Researcher: The target is a bacterial 2-deoxy-D-gluconate 3-dehydrogenase: MRPDDISPLPLRGGAGGDTASKSGIGGLTKLLACEWAAKGINVNAIAPGYIATNNTAALQADETRNRQIMDRIPAARWGDPQDLGGAAVFLASDAAAYVQGHILAVDGGWLAR

The starting nanobody is: EVQLVESGGGLVQPGRSLTLSCAASGFTFSDYWIGWYRQAPGKQRELVAAIFITIIILADSVKGRFTISRDNAKNSIYLQMNSLRPEDTALYYCAIERFRREDGELVLSPTYWGQGTQVTVSS

Predicted structure:
Amino acid sequence: MRPDDISPLPLRGGAGGDTASKSGIGGLTKLLACEWAAKGINVNAIAPGYIATNNTAALQADETRNRQIMDRIPAARWGDPQDLGGAAVFLASDAAAYVQGHILAVDGGWLAR
Amino acid sequence: EVQLVESGGGLVQPGRSLTLSCAASGFTFSDYWIGWYRQAPGKQRELVAAIFITIIILADSVKGRFTISRDNAKNSIYLQMNSLRPEDTALYYCAIERFRREDGELVLSPTYWGQGTQVTVSS
Repeated sequence: MRPDDISPLPLRGGAGGDTASKSGIGGLTKLLACEWAAKGINVNAIAPGYIATNNTAALQADETRNRQIMDRIPAARWGDPQDLGGAAVFLASDAAAYVQGHILAVDGGWLAR
Repeated sequence: EVQLVESGGGLVQPGRSLTLSCAASGFTFSDYWIGWYRQAPGKQRELVAAIFITIIILADSVKGRFTISRDNAKNSIYLQMNSLRPEDTALYYCAIERFRREDGELVLSPTYWGQGTQVTVSS
């Protein structure tokens, strides 16, 4: 790796959420957290599951794909954008004071299976 | 043309809340690091919070009191400031960030700034 060759983050995921982009986010989160903790900067990230948004509308409407996704989510529902909001508030709160470099899954149990 | 427009600043009493907004135009801001910085009188500009996709960066001095969020539909980011203190008095700037490596360290390098919005916390 060249010293000045820190690339921008990967492109945001396409339809249905891009796991490869989420993996890049995890690595960057840990890197920044480790480098910046001593500078008094807190760095964490959220790993969302399948969230009902405009970007996922086509996937939600695809009866076969939607059923396959739903069968694999232990919570048996799509997430809501508000489900992510609570996680962001927690990570910014004093309750998360010793949380650094963490990727918090908000996914209805997707990654637990 | 790239524009960043901050709003929501004002004069408030200690312990109160404000919400700052940064509206972006001329680019798809969800593809960029966007940050809030502040500059108190006689001090250097300092990072307060930044967001990219789902990565949340927050200065320890505001943790527990400030939250950053993003609304892609409005091409805007927000800084919710709770439990405000006199030391939060500053000119608050929204900025587009790029990473660069300086002497082997990764640093954020703001590449474009808004005009700023004044927050004054005073009795």

How does it sit on the target?

Modeller: All structures and binding effects here are computed, not measured. Numbering runs sequentially along each chain, without an antibody scheme. The binder's CDR2 pairs with a target strand: Thr54, Ile56 and Leu58 form backbone hydrogen bonds with target Ile46, Asn44 and Asn42. Binder Trp33, Phe99 and Leu108 lean on the target helix carrying Leu32 and Trp36. This design is our first reference.

Researcher: What does the binder mutation Arg101Tyr do?

Modeller: Arg101, in CDR3, has no stable target contact. Computed binding goes down sharply. No reliable pose emerges, and the contacts don't explain why.

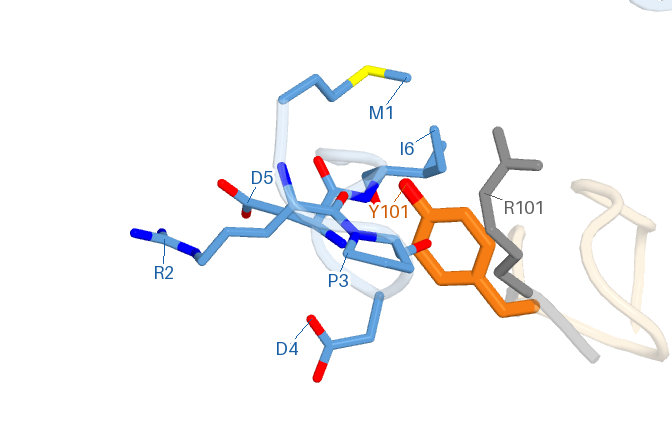
Arg101Tyr overlaid on the reference pose near target Met1 to Ile6, with the old side chain gray, the new one orange and target residues blue. Only one of the repeated predictions is pictured each time, with dashes for its possible hydrogen bonds; only those that persist from model to model count as bonds in the text.

Researcher: And Ser30Asp?

Modeller: Ser30, in CDR1, also lacks a steady partner. Predicted affinity decreases greatly. The binder cannot be placed with confidence, for no evident reason.

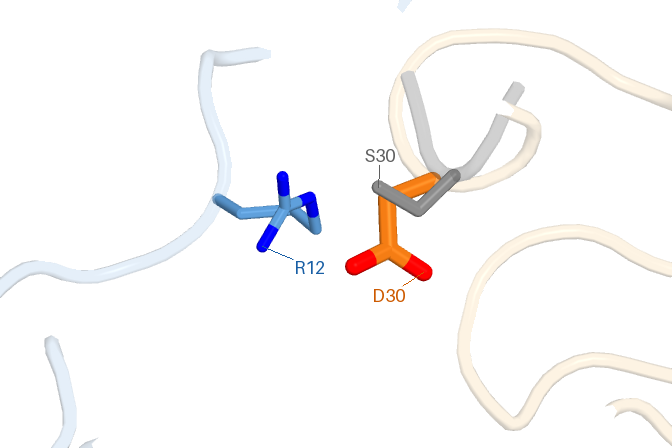
Ser30Asp on the reference pose, with target Arg12.

Researcher: What about Glu105Tyr?

Modeller: Glu105, in CDR3, grazes target Lys39. This design is expected to be a much weaker binder. Its pose is uncertain; a lost charge attraction might contribute, though that contact is marginal.

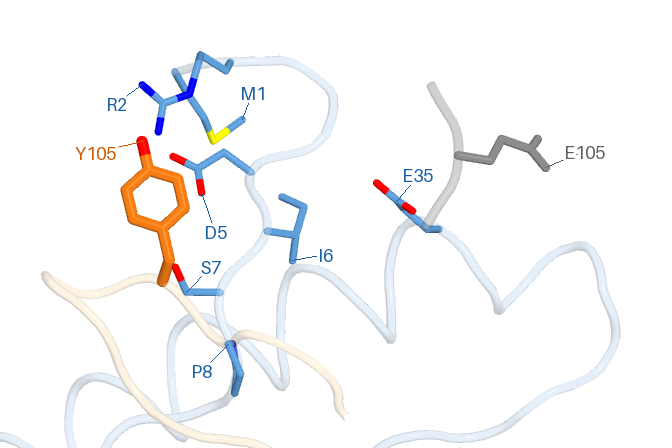
Glu105Tyr on the reference pose, with target residues including Arg2 and Glu35.

Researcher: How does Arg101Gly fare?

Modeller: It removes the arginine side chain, which has no lasting target partner. Computed binding goes far down, leaving no dependable pose. Since tyrosine and glycine both suffer, arginine may matter for charge or loop shape.

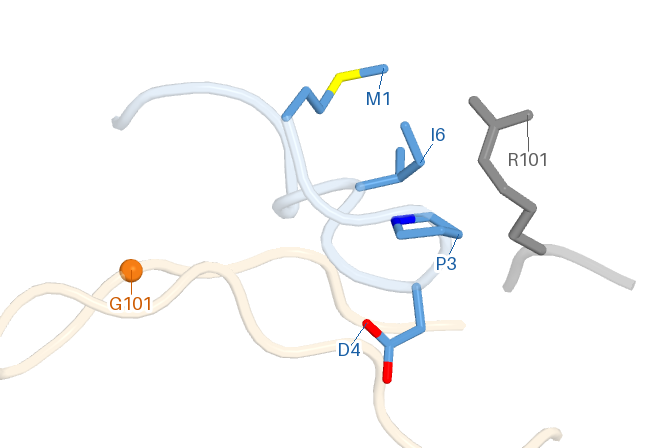
Arg101Gly on the reference pose, with target Met1, Pro3, Asp4 and Ile6.

Researcher: What happens with Leu58Asn?

Modeller: Leu58, in CDR2, pairs with target Asn42 and rests against target Ala92. Predicted affinity decreases steeply, and no clear pose forms. A polar amide probably suits alanine's methyl group poorly.

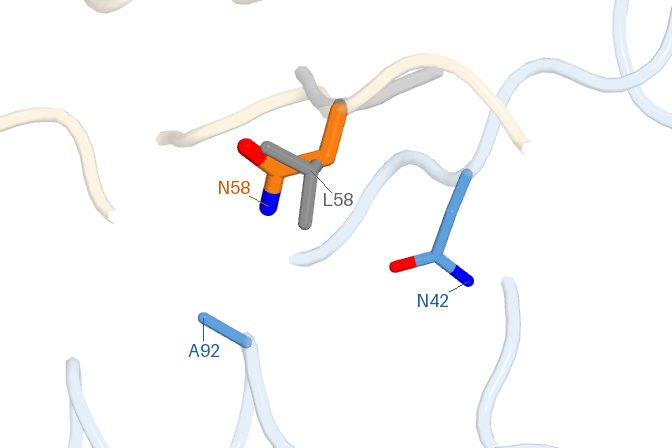
Leu58Asn on the reference pose, with target Asn42 and Ala92.

Researcher: And Leu58His?

Modeller: It replaces the same leucine beside target Asn42 and Ala92. A far weaker binder is expected, again without a trustworthy pose. Both polar replacements suggest that this spot needs hydrophobic packing.

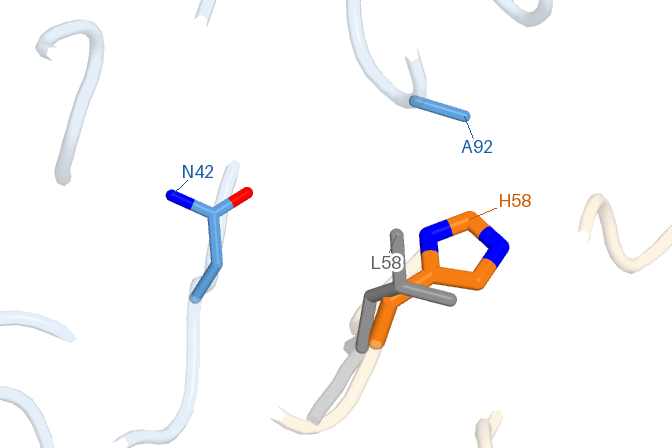
Leu58His on the reference pose, with target Asn42 and Ala92.

Researcher: What does Ile56Leu change?

Modeller: Ile56, in CDR2, pairs with target Asn44 and touches target Ala88. Computed binding goes up, making this the reference. Leucine keeps both contacts and reaches target Ile46, perhaps because branching farther from the backbone fits this particular pose.

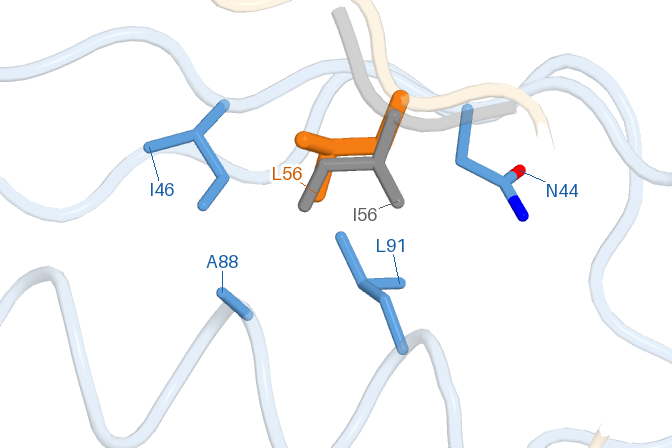
Ile56Leu among target Asn44, Ile46, Ala88 and Leu91.

Researcher: And Ile57Ala on top of that?

Modeller: Ile57, next along CDR2, lies against target Trp36 and Val43. Predicted affinity increases, and the mutation is carried forward. Alanine only brushes target Ile41, Asn42 and Val43. The binder shifts, bringing its Trp33 onto target Trp36, while its Thr67 leaves target Ala92 and its Arg98 loses a salt bridge to target Asp5. The smaller side chain may let the tryptophans meet.

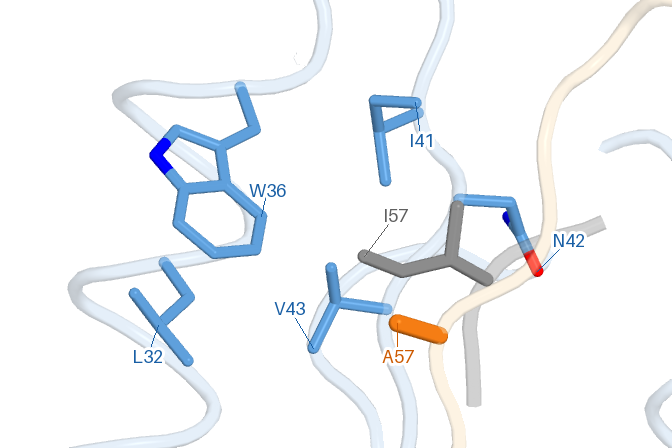
Ile57Ala with target Leu32, Trp36 and Ile41 to Val43.

Researcher: What comes of Gly104Tyr?

Modeller: Gly104, in CDR3, makes no persistent target contact. The design is expected to be a stronger binder and becomes the reference. The pose moves, but tyrosine finds no steady partner either, so contacts don't explain the gain. Replacing flexible glycine might restrain the loop.

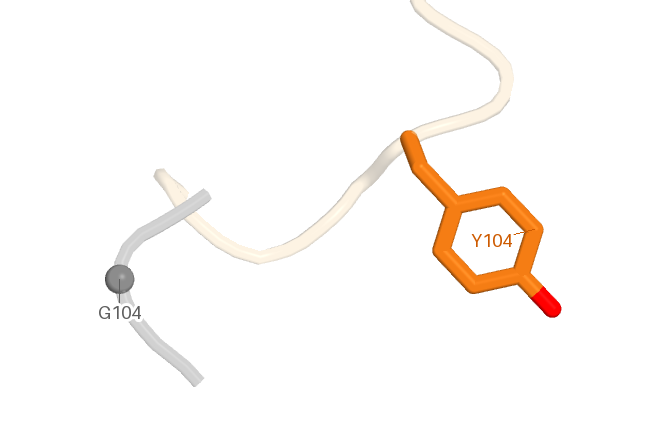
Gly104Tyr with the old binder laid onto the new pose and no target residue near enough to draw.

Researcher: How about Ala57Asp?

Modeller: In the current reference, Ala57 touches target Trp36. Computed binding goes down heavily, with no convincing pose. Burying a carboxylate near target Trp36 and Val43 probably strips away its water without offering a compensating charge.

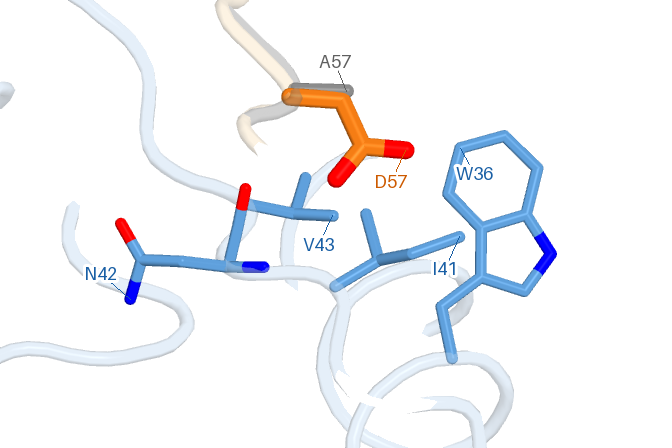
Ala57Asp on the reference pose, with target Trp36 and Ile41 to Val43.

Researcher: And Trp33Met?

Modeller: Trp33, in CDR1, spans target Leu32 and Trp36. Predicted affinity decreases. Methionine keeps only Leu32, although binder Lys63 and Arg98 gain contacts with target Ser93 and Asp5. The broad indole ring seems better able to bridge neighbouring helix turns.

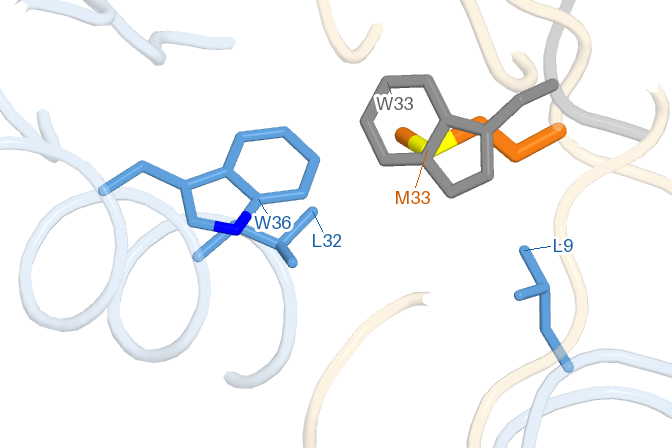
Trp33Met with target Leu9, Leu32 and Trp36.

Researcher: What does Phe99Leu do?

Modeller: Phe99, in CDR3, rests on target Leu28. Computed binding is about level, so the reference stands. Leucine holds that contact, suggesting that it needs no aromatic ring, though binder Trp33 loses target Trp36.

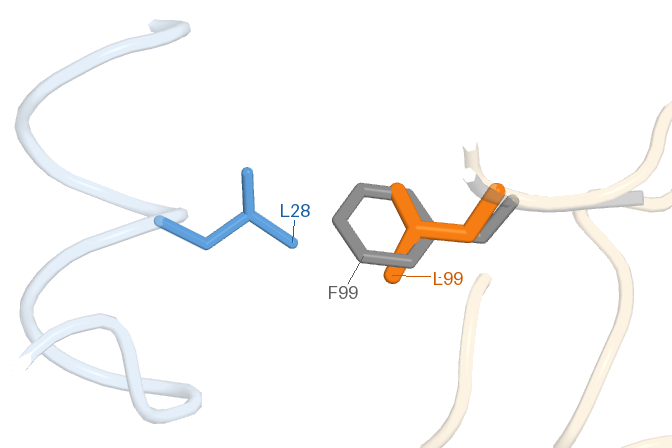
Phe99Leu beside target Leu28.

Researcher: And Leu108Phe?

Modeller: Leu108, in CDR3, sits against target Trp36. Predicted affinity hardly changes, and leucine stays. Phenylalanine meets the same tryptophan, apparently supplying equivalent hydrophobic contact.

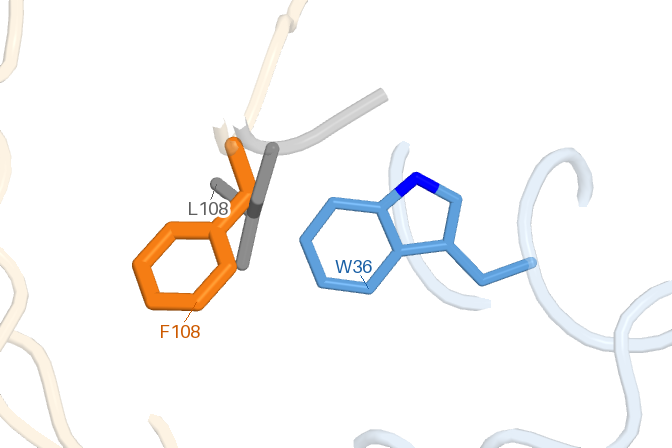
Leu108Phe beside target Trp36.

Researcher: What about the reversal, Leu56Ile?

Modeller: Leu56 now pairs with target Asn44 and touches target Ala88. Computed binding stays much the same, and the reference keeps leucine. Isoleucine retains only the backbone bond. As the pose shifts, binder Lys63 gains target Ala92 and binder Leu106 loses target Leu31. Leucine's earlier advantage seems to depend on the surrounding design.

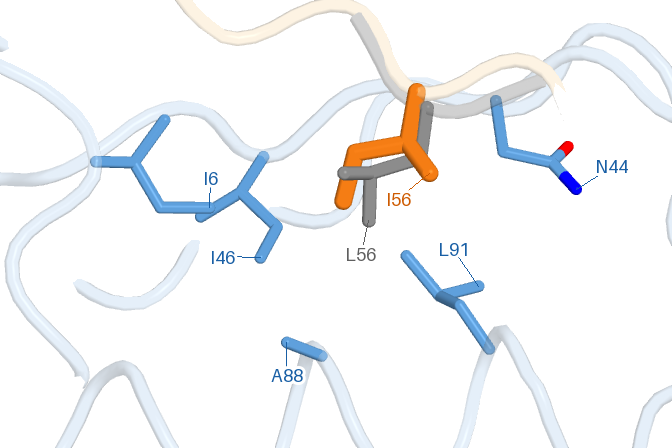
Leu56Ile with target Ile6, Asn44, Ile46, Ala88 and Leu91.

Researcher: And Leu56Val?

Modeller: This shortens the residue meeting target Asn44 and Ala88. Predicted affinity is essentially unchanged, as is the reference. Valine keeps just the backbone bond. Binder Tyr104 reaches target Leu32 and Glu35, binder Lys63 trades target Ala97 for Ala92, and binder Leu106 leaves target Leu31. Strand pairing probably matters more here than the exact aliphatic shape.

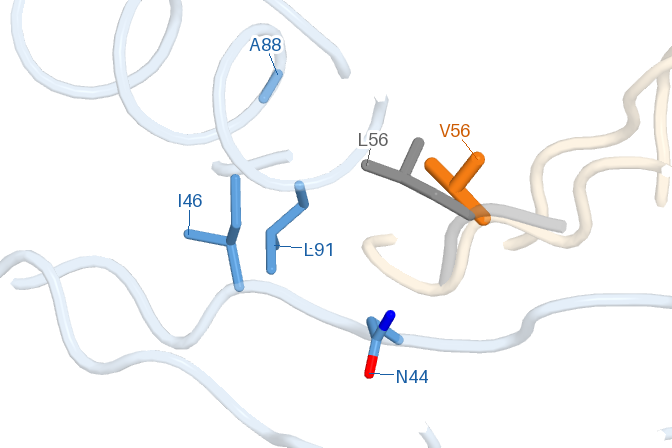
Leu56Val among target Asn44, Ile46, Ala88 and Leu91.

Researcher: What happens with Thr54Ile?

Modeller: Thr54, in CDR2, bonds to the backbone of target Ile46 through both its own backbone and its hydroxyl. A similarly strong binder is expected, so threonine stays. Isoleucine preserves the backbone pairing and contacts target Leu9, Ile25, Ala45, Ile46 and Ala47. In the shifted pose, binder Leu56, Tyr104 and Val107 gain target Ile46, Leu32 and Trp36 respectively, while binder Leu106 loses target Leu31. Added packing may offset the missing hydroxyl bond.

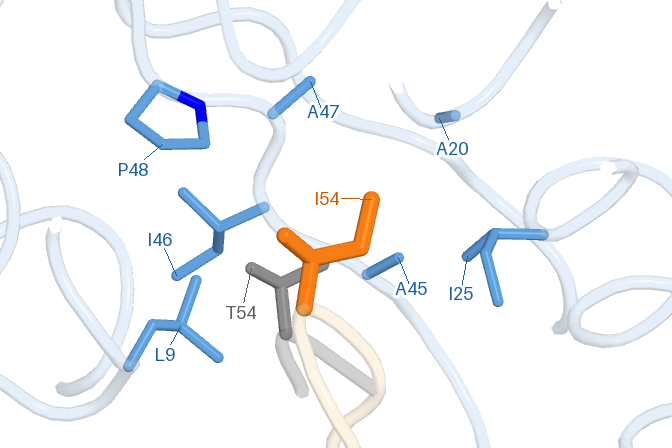
Thr54Ile with target residues including Leu9, Ile25 and Ala45 to Pro48.

Researcher: And Leu108Trp?

Modeller: It enlarges the leucine lying against target Trp36. Computed binding goes down. The new tryptophan loses that partner and merely skims target Leu9. The binder moves, its Lys63 gaining target Ala92 and Ser93 and its Leu106 losing target Leu31. Indole is probably too bulky for a site that accepts leucine or phenylalanine.

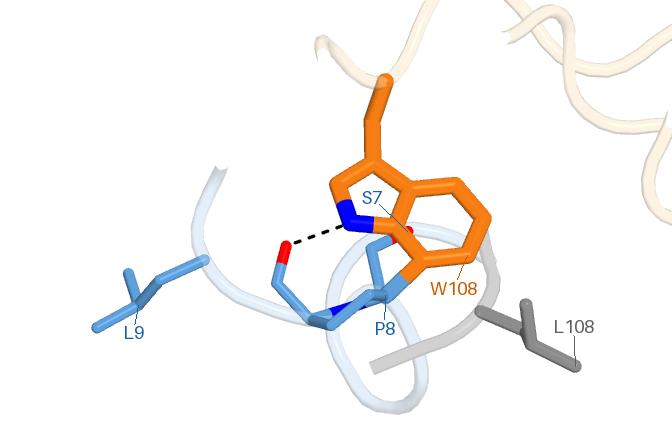
Leu108Trp near target Ser7, Pro8 and Leu9, with the old binder laid onto the new pose.

Researcher: Which design ranks highest overall?

Modeller: Ile56Leu/Ile57Ala/Gly104Tyr, which has a confidently modelled interface and is expected to be a much stronger binder than the start: EVQLVESGGGLVQPGRSLTLSCAASGFTFSDYWIGWYRQAPGKQRELVAAIFITILALADSVKGRFTISRDNAKNSIYLQMNSLRPEDTALYYCAIERFRREDYELVLSPTYWGQGTQVTVSS

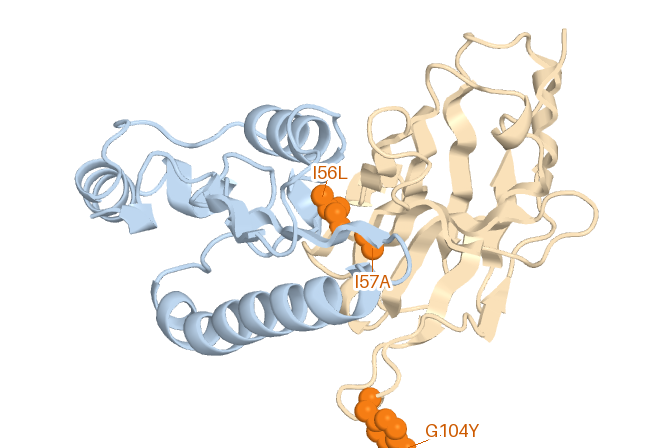
The whole final complex, with the target pale blue, the binder pale orange and the Ile56Leu/Ile57Ala/Gly104Tyr side chains as orange spheres.

Researcher: So what does this target want from a binder?

Modeller: The predictions favor backbone pairing from binder positions 54, 56 and 58, flanked by hydrophobic packing. Framework Asp60, Lys63 and Gly64 add hydrogen bonds, while binder Phe52, Ile53, Ile55 and Leu106 cover the target helix, though no mutation probes these.

On the binder, they favor threonine or isoleucine at 54, a branched aliphatic residue at 56, small, uncharged alanine at 57, leucine at 58 and tryptophan at 33. Leucine or phenylalanine serves at 99 and 108, and tyrosine is preferred to glycine at 104. They argue against polar residues at 58, aspartate at 57 and tryptophan at 108. They also favor keeping Ser30, Arg101 and Glu105, where the replacements sharply lower predicted affinity despite little direct contact with the target.